Client: The target is antibiotic biosynthesis monooxygenase from Epsilonproteobacteria: MVTVFTKFPVKPEFKEEYTAHLKEAVKKHNIEDQAGCTAMNLLAPQSNPMTGENNTFIIETVWENMKSFMAYTQSDAFKKSHENMPPMEWFAGRPSVEVYETID

The starting nanobody, numbered sequentially along its chain, is: QVQLVESGGGLVQAGGSLRLSCAASRYIEGAIFMAWFRRAPGKEREFVAAIFAVNGAIYYADSVKGRFTISRDHAKNTVSLQMNSLRPEDTAVYYCAINLWVVVDGRWLFKLYWGQGTRVTVSA

The predicted pose of the binder on its target:
Amino acid sequence: MVTVFTKFPVKPEFKEEYTAHLKEAVKKHNIEDQAGCTAMNLLAPQSNPMTGENNTFIIETVWENMKSFMAYTQSDAFKKSHENMPPMEWFAGRPSVEVYETID
Amino acid sequence: QVQLVESGGGLVQAGGSLRLSCAASRYIEGAIFMAWFRRAPGKEREFVAAIFAVNGAIYYADSVKGRFTISRDHAKNTVSLQMNSLRPEDTAVYYCAINLWVVVDGRWLFKLYWGQGTRVTVSA
């Protein structure tokens, strides 16, 4: 199984708006409905004195295999979900993706 | 826009090796993954191998695992596929693909770019 973290660095002044955006986006398109997706979690950042300020939201998705994730990135569902992205001004920088394999 | 150019395809005997290369037209800032796909005659395009830019994670299709090696050269903006122990079943057009975040109309988009393909023929 592979886990994909899509990371969105959001400017502090847009954190509430982006939270609302994510909640509405999942109603229109739930990635967990895609073939081979076994989980989706929307993760809000937590800031604290030990780790400092954190403004990065994460969409976590879990896939049976890399083939399933690669198929999703080419699908019409994927294209349509990305047509409703917030303005780039909400973000402190470019989104990024990290991929991990489950240790069994 | 990013243009991808594959090279290194050709005719090879079974058991032989080929090295495919994919050059990007410019530096690929914000790359998510670089990958190879292939399409055999009469079949759908299938995933072969990928390397993820941020953490360097590498994945192979089961059919090529242990025989093919994907690698990236940051300095040359290239991704390569070393194909060893080639079989007739590996005969296909091989496509380079790069996925990255780009800005379109003031919004970040996750976009997939494809090369033109390079033909690999493995004779018995």

Consultant: All structures and effects on binding here are computational predictions, not measurements.

Client: The first mutant changes Ala50 to Leu in CDR2, where alanine only grazes the target's Met70. Does it improve recognition of the target?

Consultant: No, predicted recognition is unaffected, so Ala50 stays. Leucine rests against the target's Met66 and Met70, but the binder's Phe52 loses its hold on target Phe69 and Met70. It may simply trade one hydrophobic contact for another.

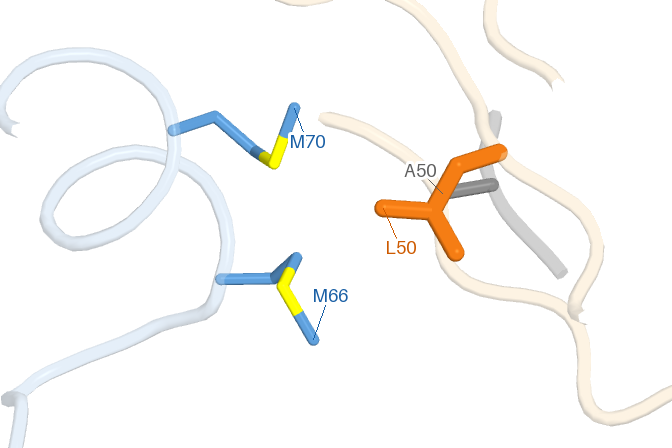
Ala50 to Leu beside Met66 and Met70, with the old side chain gray, the new one orange and target residues blue. The close-ups each come from a single predicted structure, whose polar contacts are dashed; the text counts only contacts that most of the models share.

Client: Ala31 in CDR1 has no stable target contact. I need something at least as good as the starting design. Does Ala31 to Val clear that bar?

Consultant: Yes, it is predicted to surpass it, and Val31 is carried forward. Valine makes no lasting contact either, but elsewhere binder Tyr59 gains a hydrogen bond to the backbone of target Glu101, and binder Ala57 meets target Val99. The benefit may be indirect, perhaps through loop shape.

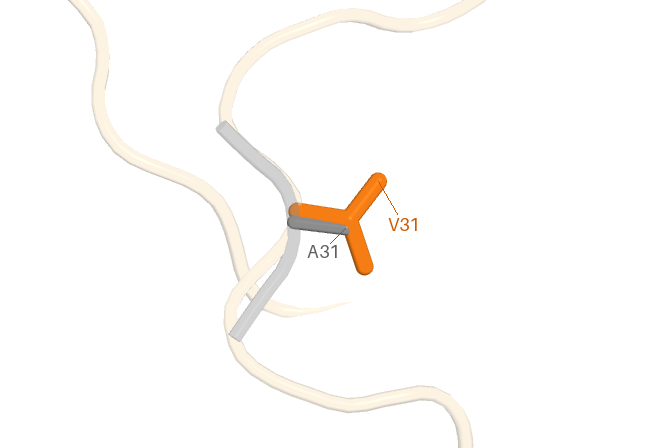
Ala31 to Val, with no target residue near enough to draw.

Client: Phe33 in CDR1 lies against the target's Met70. Is binding worse or better with Phe33 to Thr?

Consultant: Worse, in the prediction, so Phe33 stays. Threonine hardly reaches that methionine, and the binder's Phe52 loses it too. A broad aromatic face probably covers this hydrophobic side chain better than a short polar one can.

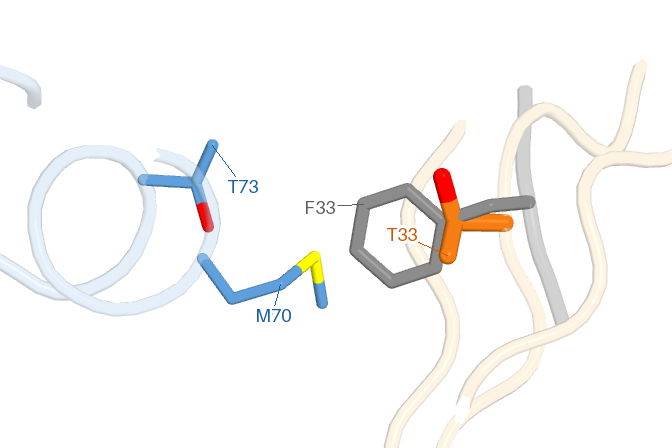
Phe33 to Thr beside target Met70 and Thr73.

Client: Asn99 in CDR3 has no consistent partner on the target. Might Asn99 to Leu make the binder weaker?

Consultant: Not weaker; it is predicted to be stronger, and Leu99 joins Val31 in the best design so far. Leucine reaches Phe78 on a target helix. A nonpolar side chain may suit that ring's surroundings better than asparagine's amide.

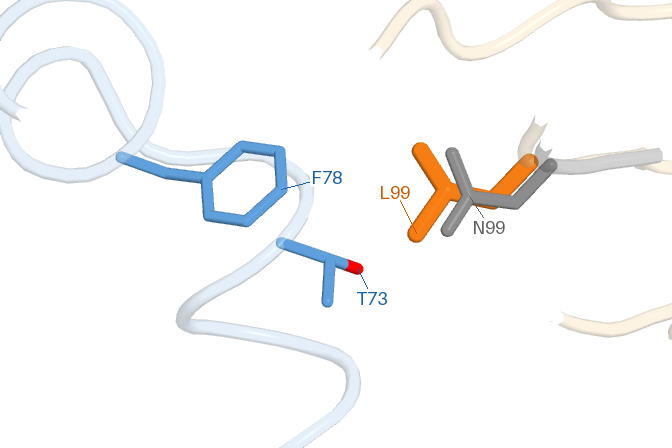
Asn99 to Leu beside target Thr73 and Phe78.

Client: With that leucine touching target Phe78, would Leu99 to Phe bind better or worse than the best design so far?

Consultant: Worse, as modelled, so Leu99 remains. Phenylalanine touches both Thr73 and Phe78 of the target, but binder Ala57 parts from target Val99, and binder Tyr59 loses its hydrogen bond. The larger ring may nudge the binder out of position.

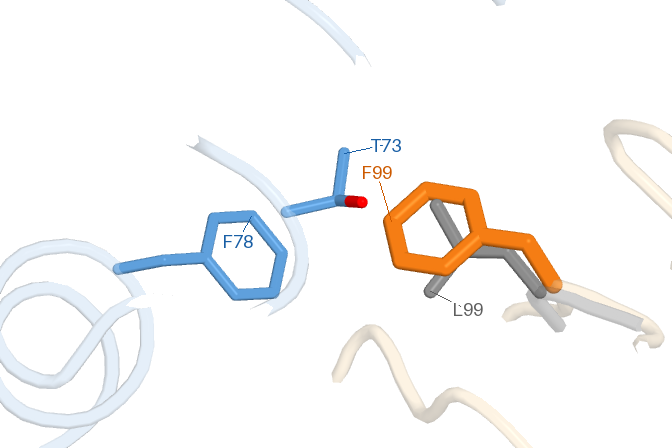
Leu99 to Phe beside target Thr73 and Phe78.

Client: Phe110 in CDR3 contacts the target's Phe78 and His82, with a backbone hydrogen bond to the latter. Tell me whether Phe110 to Pro gains or loses affinity.

Consultant: It gains predicted affinity, and Pro110 is kept. Proline touches the same residues without that bond, while binder Arg107 and Leu109 settle against target Met85, and binder Trp108 against target Gly93. A compact residue plausibly lets the loop sit closer.

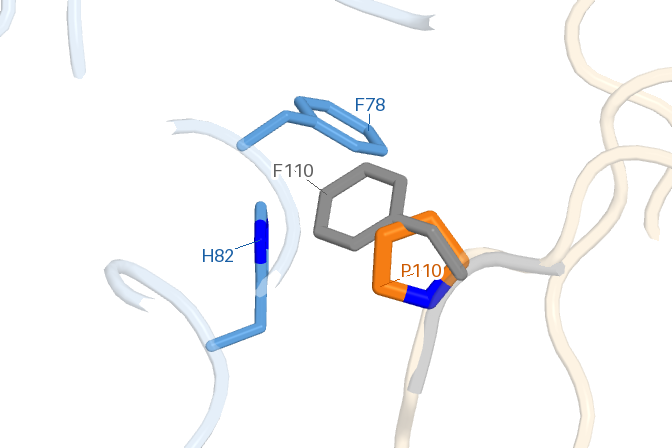
Phe110 to Pro beside target Phe78 and His82.

Client: Trp108 in CDR3 nestles among Met88, Phe91, Gly93, Arg94 and Pro95 of a target loop. Does Trp108 to Phe improve recognition?

Consultant: No, computed recognition is unaffected, and Trp108 stays. Phenylalanine keeps all those partners, suggesting that a smaller aromatic ring is enough for this largely nonpolar patch.

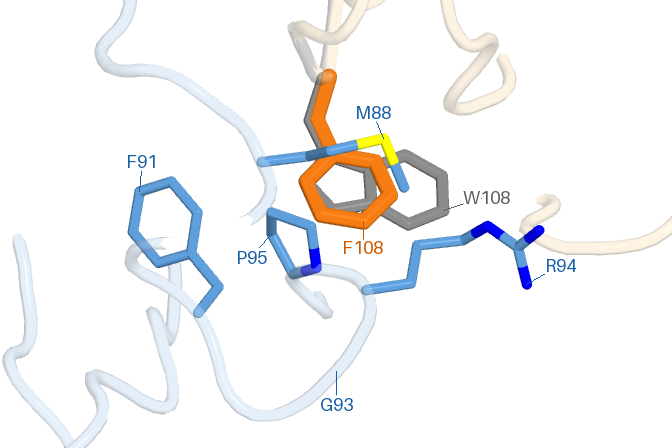
Trp108 to Phe among target Met88, Phe91, Gly93, Arg94 and Pro95.

Client: Gly30 in CDR1 just brushes the target's Arg94. Is Gly30 to Asn at least as good as the best design so far?

Consultant: Yes, it is predicted to match it, though Gly30 is retained. Asparagine leans on that arginine, but the binder's Glu29 loses its salt bridge to it, and binder Trp101 leaves target Phe8. Gains and losses may cancel.

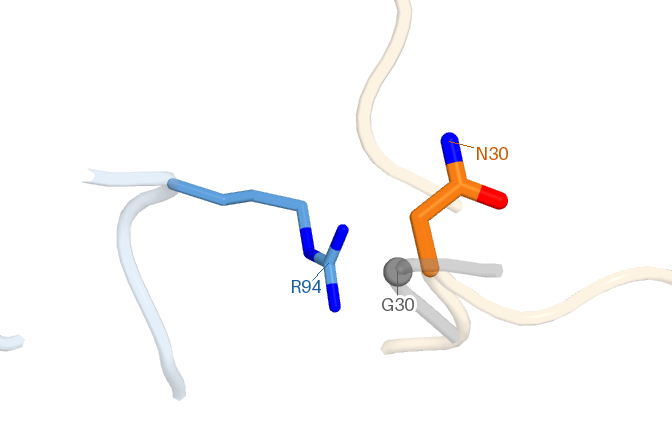
Gly30 to Asn beside target Arg94.

Client: Asn55 in CDR2 touches Glu98 on a target strand and hydrogen-bonds to the backbone of neighboring Val99. Would Asn55 to Lys weaken binding?

Consultant: No, binding is expected to be equivalent, so Asn55 stays. Lysine gives up those contacts and hydrogen-bonds to target Tyr100 instead, which may compensate.

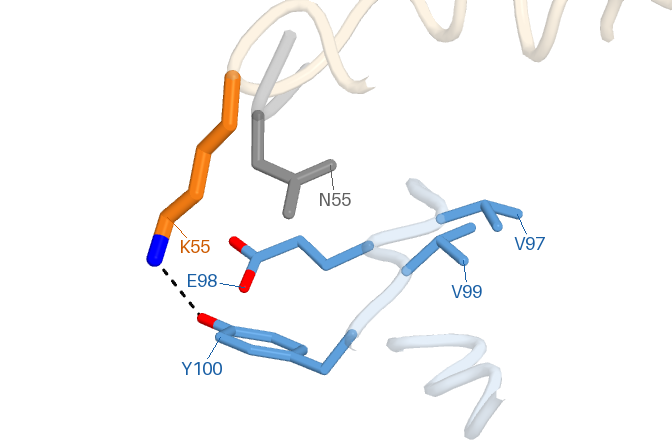
Asn55 to Lys beside target Val97, Glu98, Val99 and Tyr100.

Client: Back to the binder's Leu99, which sits against target Phe78. Would Leu99 to Ser bind better or worse?

Consultant: Neither; it is predicted to be about the same, and Leu99 stays. Serine has no persistent target contact, so touching Phe78 cannot by itself explain leucine's advantage over asparagine. The binder now carries Pro110, which might change what this position needs, but the contacts don't settle it.

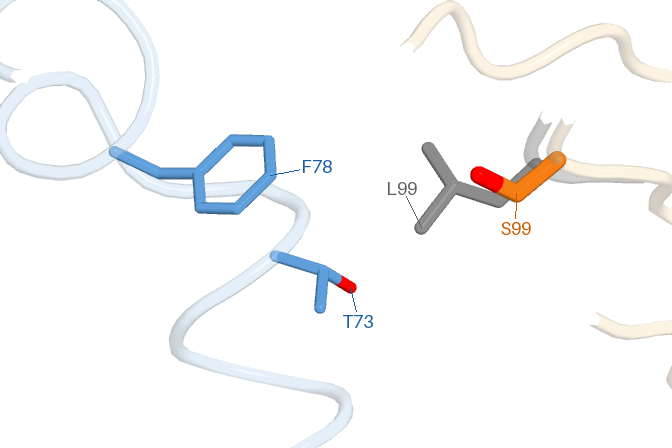
Leu99 to Ser beside target Thr73 and Phe78.

Client: Gly106 in CDR3 forms a backbone-to-backbone hydrogen bond with the target's Met88. Does Gly106 to Tyr gain or lose affinity?

Consultant: Neither; computed affinity is unchanged, and Gly106 remains. The bond survives, as it needs no particular side chain, and the added ring finds no new partner.

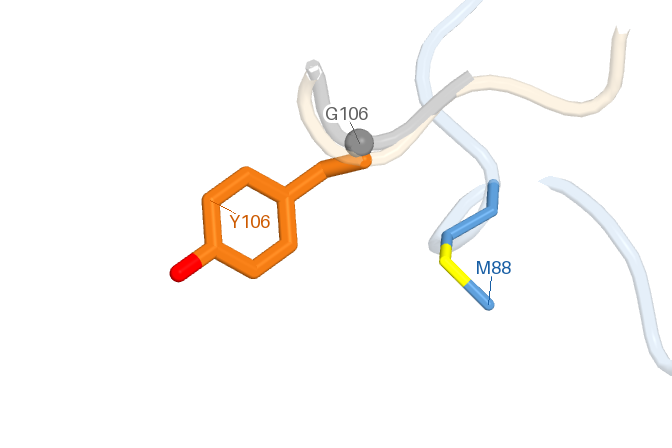
Gly106 to Tyr beside target Met88.

Client: The binder's Pro110 rests on target Phe78 and His82. Does Pro110 to Ser improve recognition?

Consultant: No, modelled recognition is unaffected, so Pro110 stays. Serine hydrogen-bonds to that histidine through both backbone and side chain. Small size may therefore matter more here than proline's rigidity.

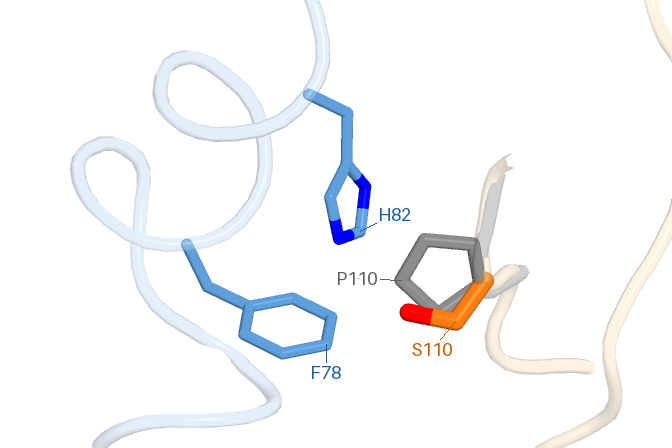
Pro110 to Ser beside target Phe78 and His82.

Client: Arg107 in CDR3 lies along the target's Met85 and Pro87 and hydrogen-bonds to the Met85 backbone. Does Arg107 to Tyr measure up to the best design so far?

Consultant: Yes, it matches it in the predictions, without replacing it. Tyrosine loses the hydrogen bond but spans target Met85, Pro86 and Pro87. Aromatic rings pair well with prolines, which may make up the difference.

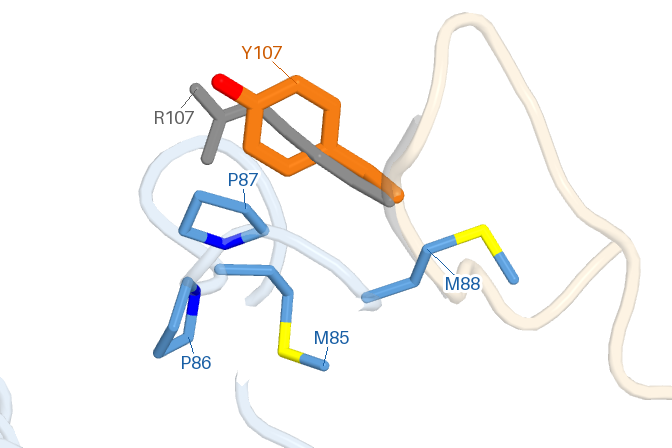
Arg107 to Tyr beside target Met85, Pro86, Pro87 and Met88.

Client: I wonder about Pro110 to Leu, again replacing the proline against target Phe78 and His82. Does that substitution make a weaker binder?

Consultant: Yes, it is predicted to be weaker, so Pro110 is retained. Leucine keeps both partners, but binder Arg107 no longer nestles against target Met85, and CDR2 loses some contact. Like phenylalanine, leucine may be too bulky for the loop to sit well.

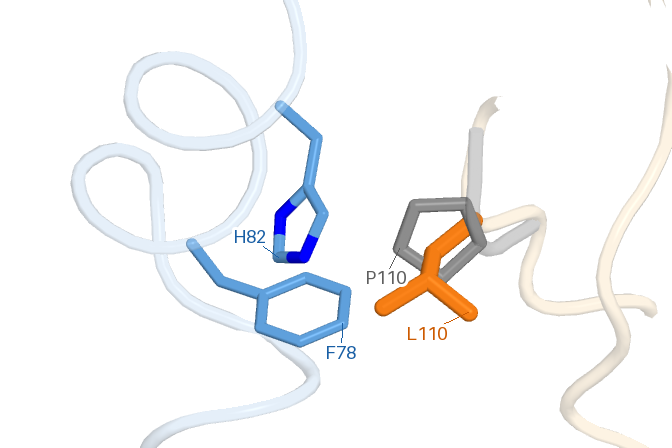
Pro110 to Leu beside target Phe78 and His82.

Client: The binder's Gly30 scarcely meets target Arg94. Would the Gly30 to Trp mutant bind better or worse?

Consultant: About the same, by prediction, and Gly30 stays. Tryptophan lies against the arginine, while the salt bridge from binder Glu29 disappears, as it did with asparagine. This again looks like an even exchange.

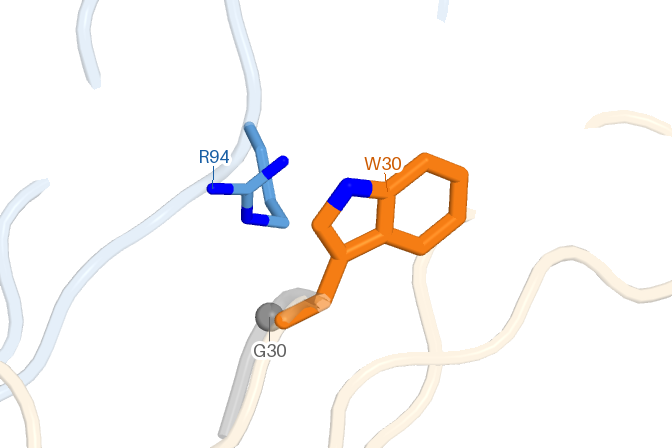
Gly30 to Trp beside target Arg94.

Client: Tyr59 in CDR2 touches the target's Val2, Met66 and Val99 and hydrogen-bonds to its Glu101 backbone. Tell me whether Tyr59 to Ile gains or loses affinity.

Consultant: Neither; expected affinity is unchanged, so Tyr59 remains. Isoleucine contacts target Met66 and Glu101 without the hydrogen bond. A hydrophobic side chain seems sufficient here.

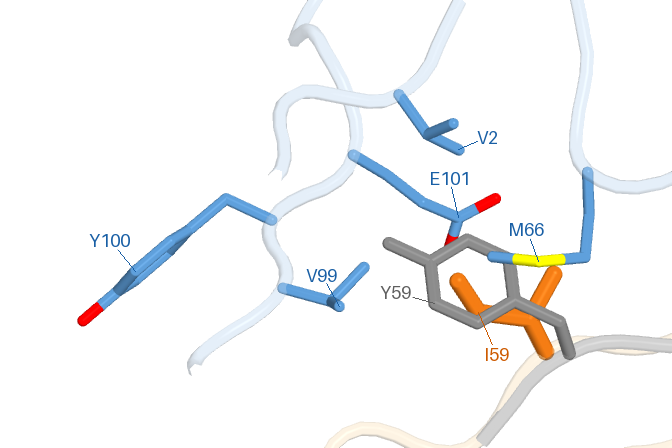
Tyr59 to Ile among target Val2, Met66, Val99, Tyr100 and Glu101.

Client: The binder's Asn55 meets target Glu98 and bonds to the backbone of target Val99. Does Asn55 to Phe improve recognition?

Consultant: No, predicted recognition is unaffected, and Asn55 stays. Phenylalanine still touches the glutamate, but its ring cannot make the hydrogen bond. Together with the lysine mutant, this suggests the bond is dispensable.

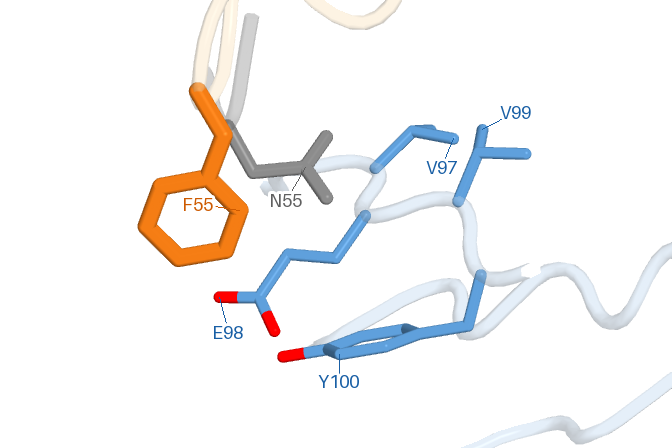
Asn55 to Phe beside target Val97, Glu98, Val99 and Tyr100.

Client: Glu29 in CDR1 forms the salt bridge with target Arg94. I need to at least equal the best design so far. Does Glu29 to Ser manage that?

Consultant: Yes, it is computed to match it, though Glu29 is kept. Serine only skims the arginine, so the salt bridge apparently adds little, as is common for charge pairs exposed to water.

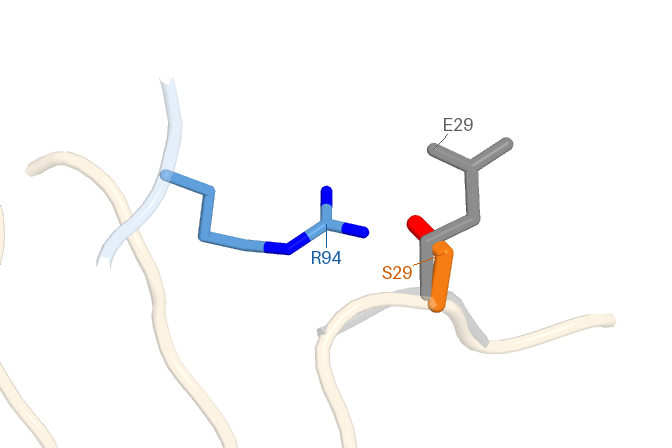
Glu29 to Ser beside target Arg94.

Client: Which design is best overall?

Consultant: The one combining Ala31 to Val, Asn99 to Leu and Phe110 to Pro. It is predicted to bind far better than the start, with a confidently modelled interface: QVQLVESGGGLVQAGGSLRLSCAASRYIEGVIFMAWFRRAPGKEREFVAAIFAVNGAIYYADSVKGRFTISRDHAKNTVSLQMNSLRPEDTAVYYCAILLWVVVDGRWLPKLYWGQGTRVTVSA

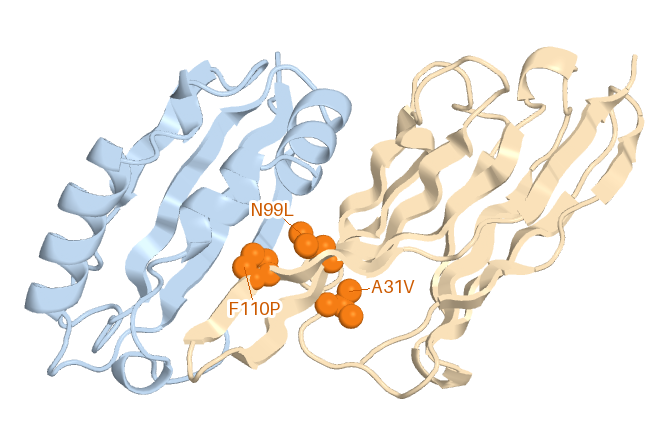
The whole final complex, with the target pale blue, the binder pale orange and the side chains that differ from the start as orange spheres.

Client: What does this target want from a binder?

Consultant: The predictions favor broad hydrophobic coverage. The binder's Phe33, Phe37, Phe47 and Phe52 gather around Met70 on a target helix. In CDR3, Trp101 covers target Thr6, Phe8, Arg94 and Pro95, while an aromatic at binder position 108, either tryptophan or phenylalanine, fits the target loop from Met88 to Pro95. Of these binder positions, only 33 and 108 are varied here, so the others' importance is inferred from contacts.

They also favor valine over alanine at binder position 31, compact proline or serine at 110, and leucine at 99, where serine does as well alongside Pro110. Binder positions 29, 30, 50, 55, 59, 106 and 107 tolerate the substitutions discussed without benefit, so an extra contact or an individual polar bond is a poor guide to predicted affinity. The predictions favor avoiding threonine in place of the ring at 33, asparagine or phenylalanine at 99, and bulky leucine or phenylalanine at 110.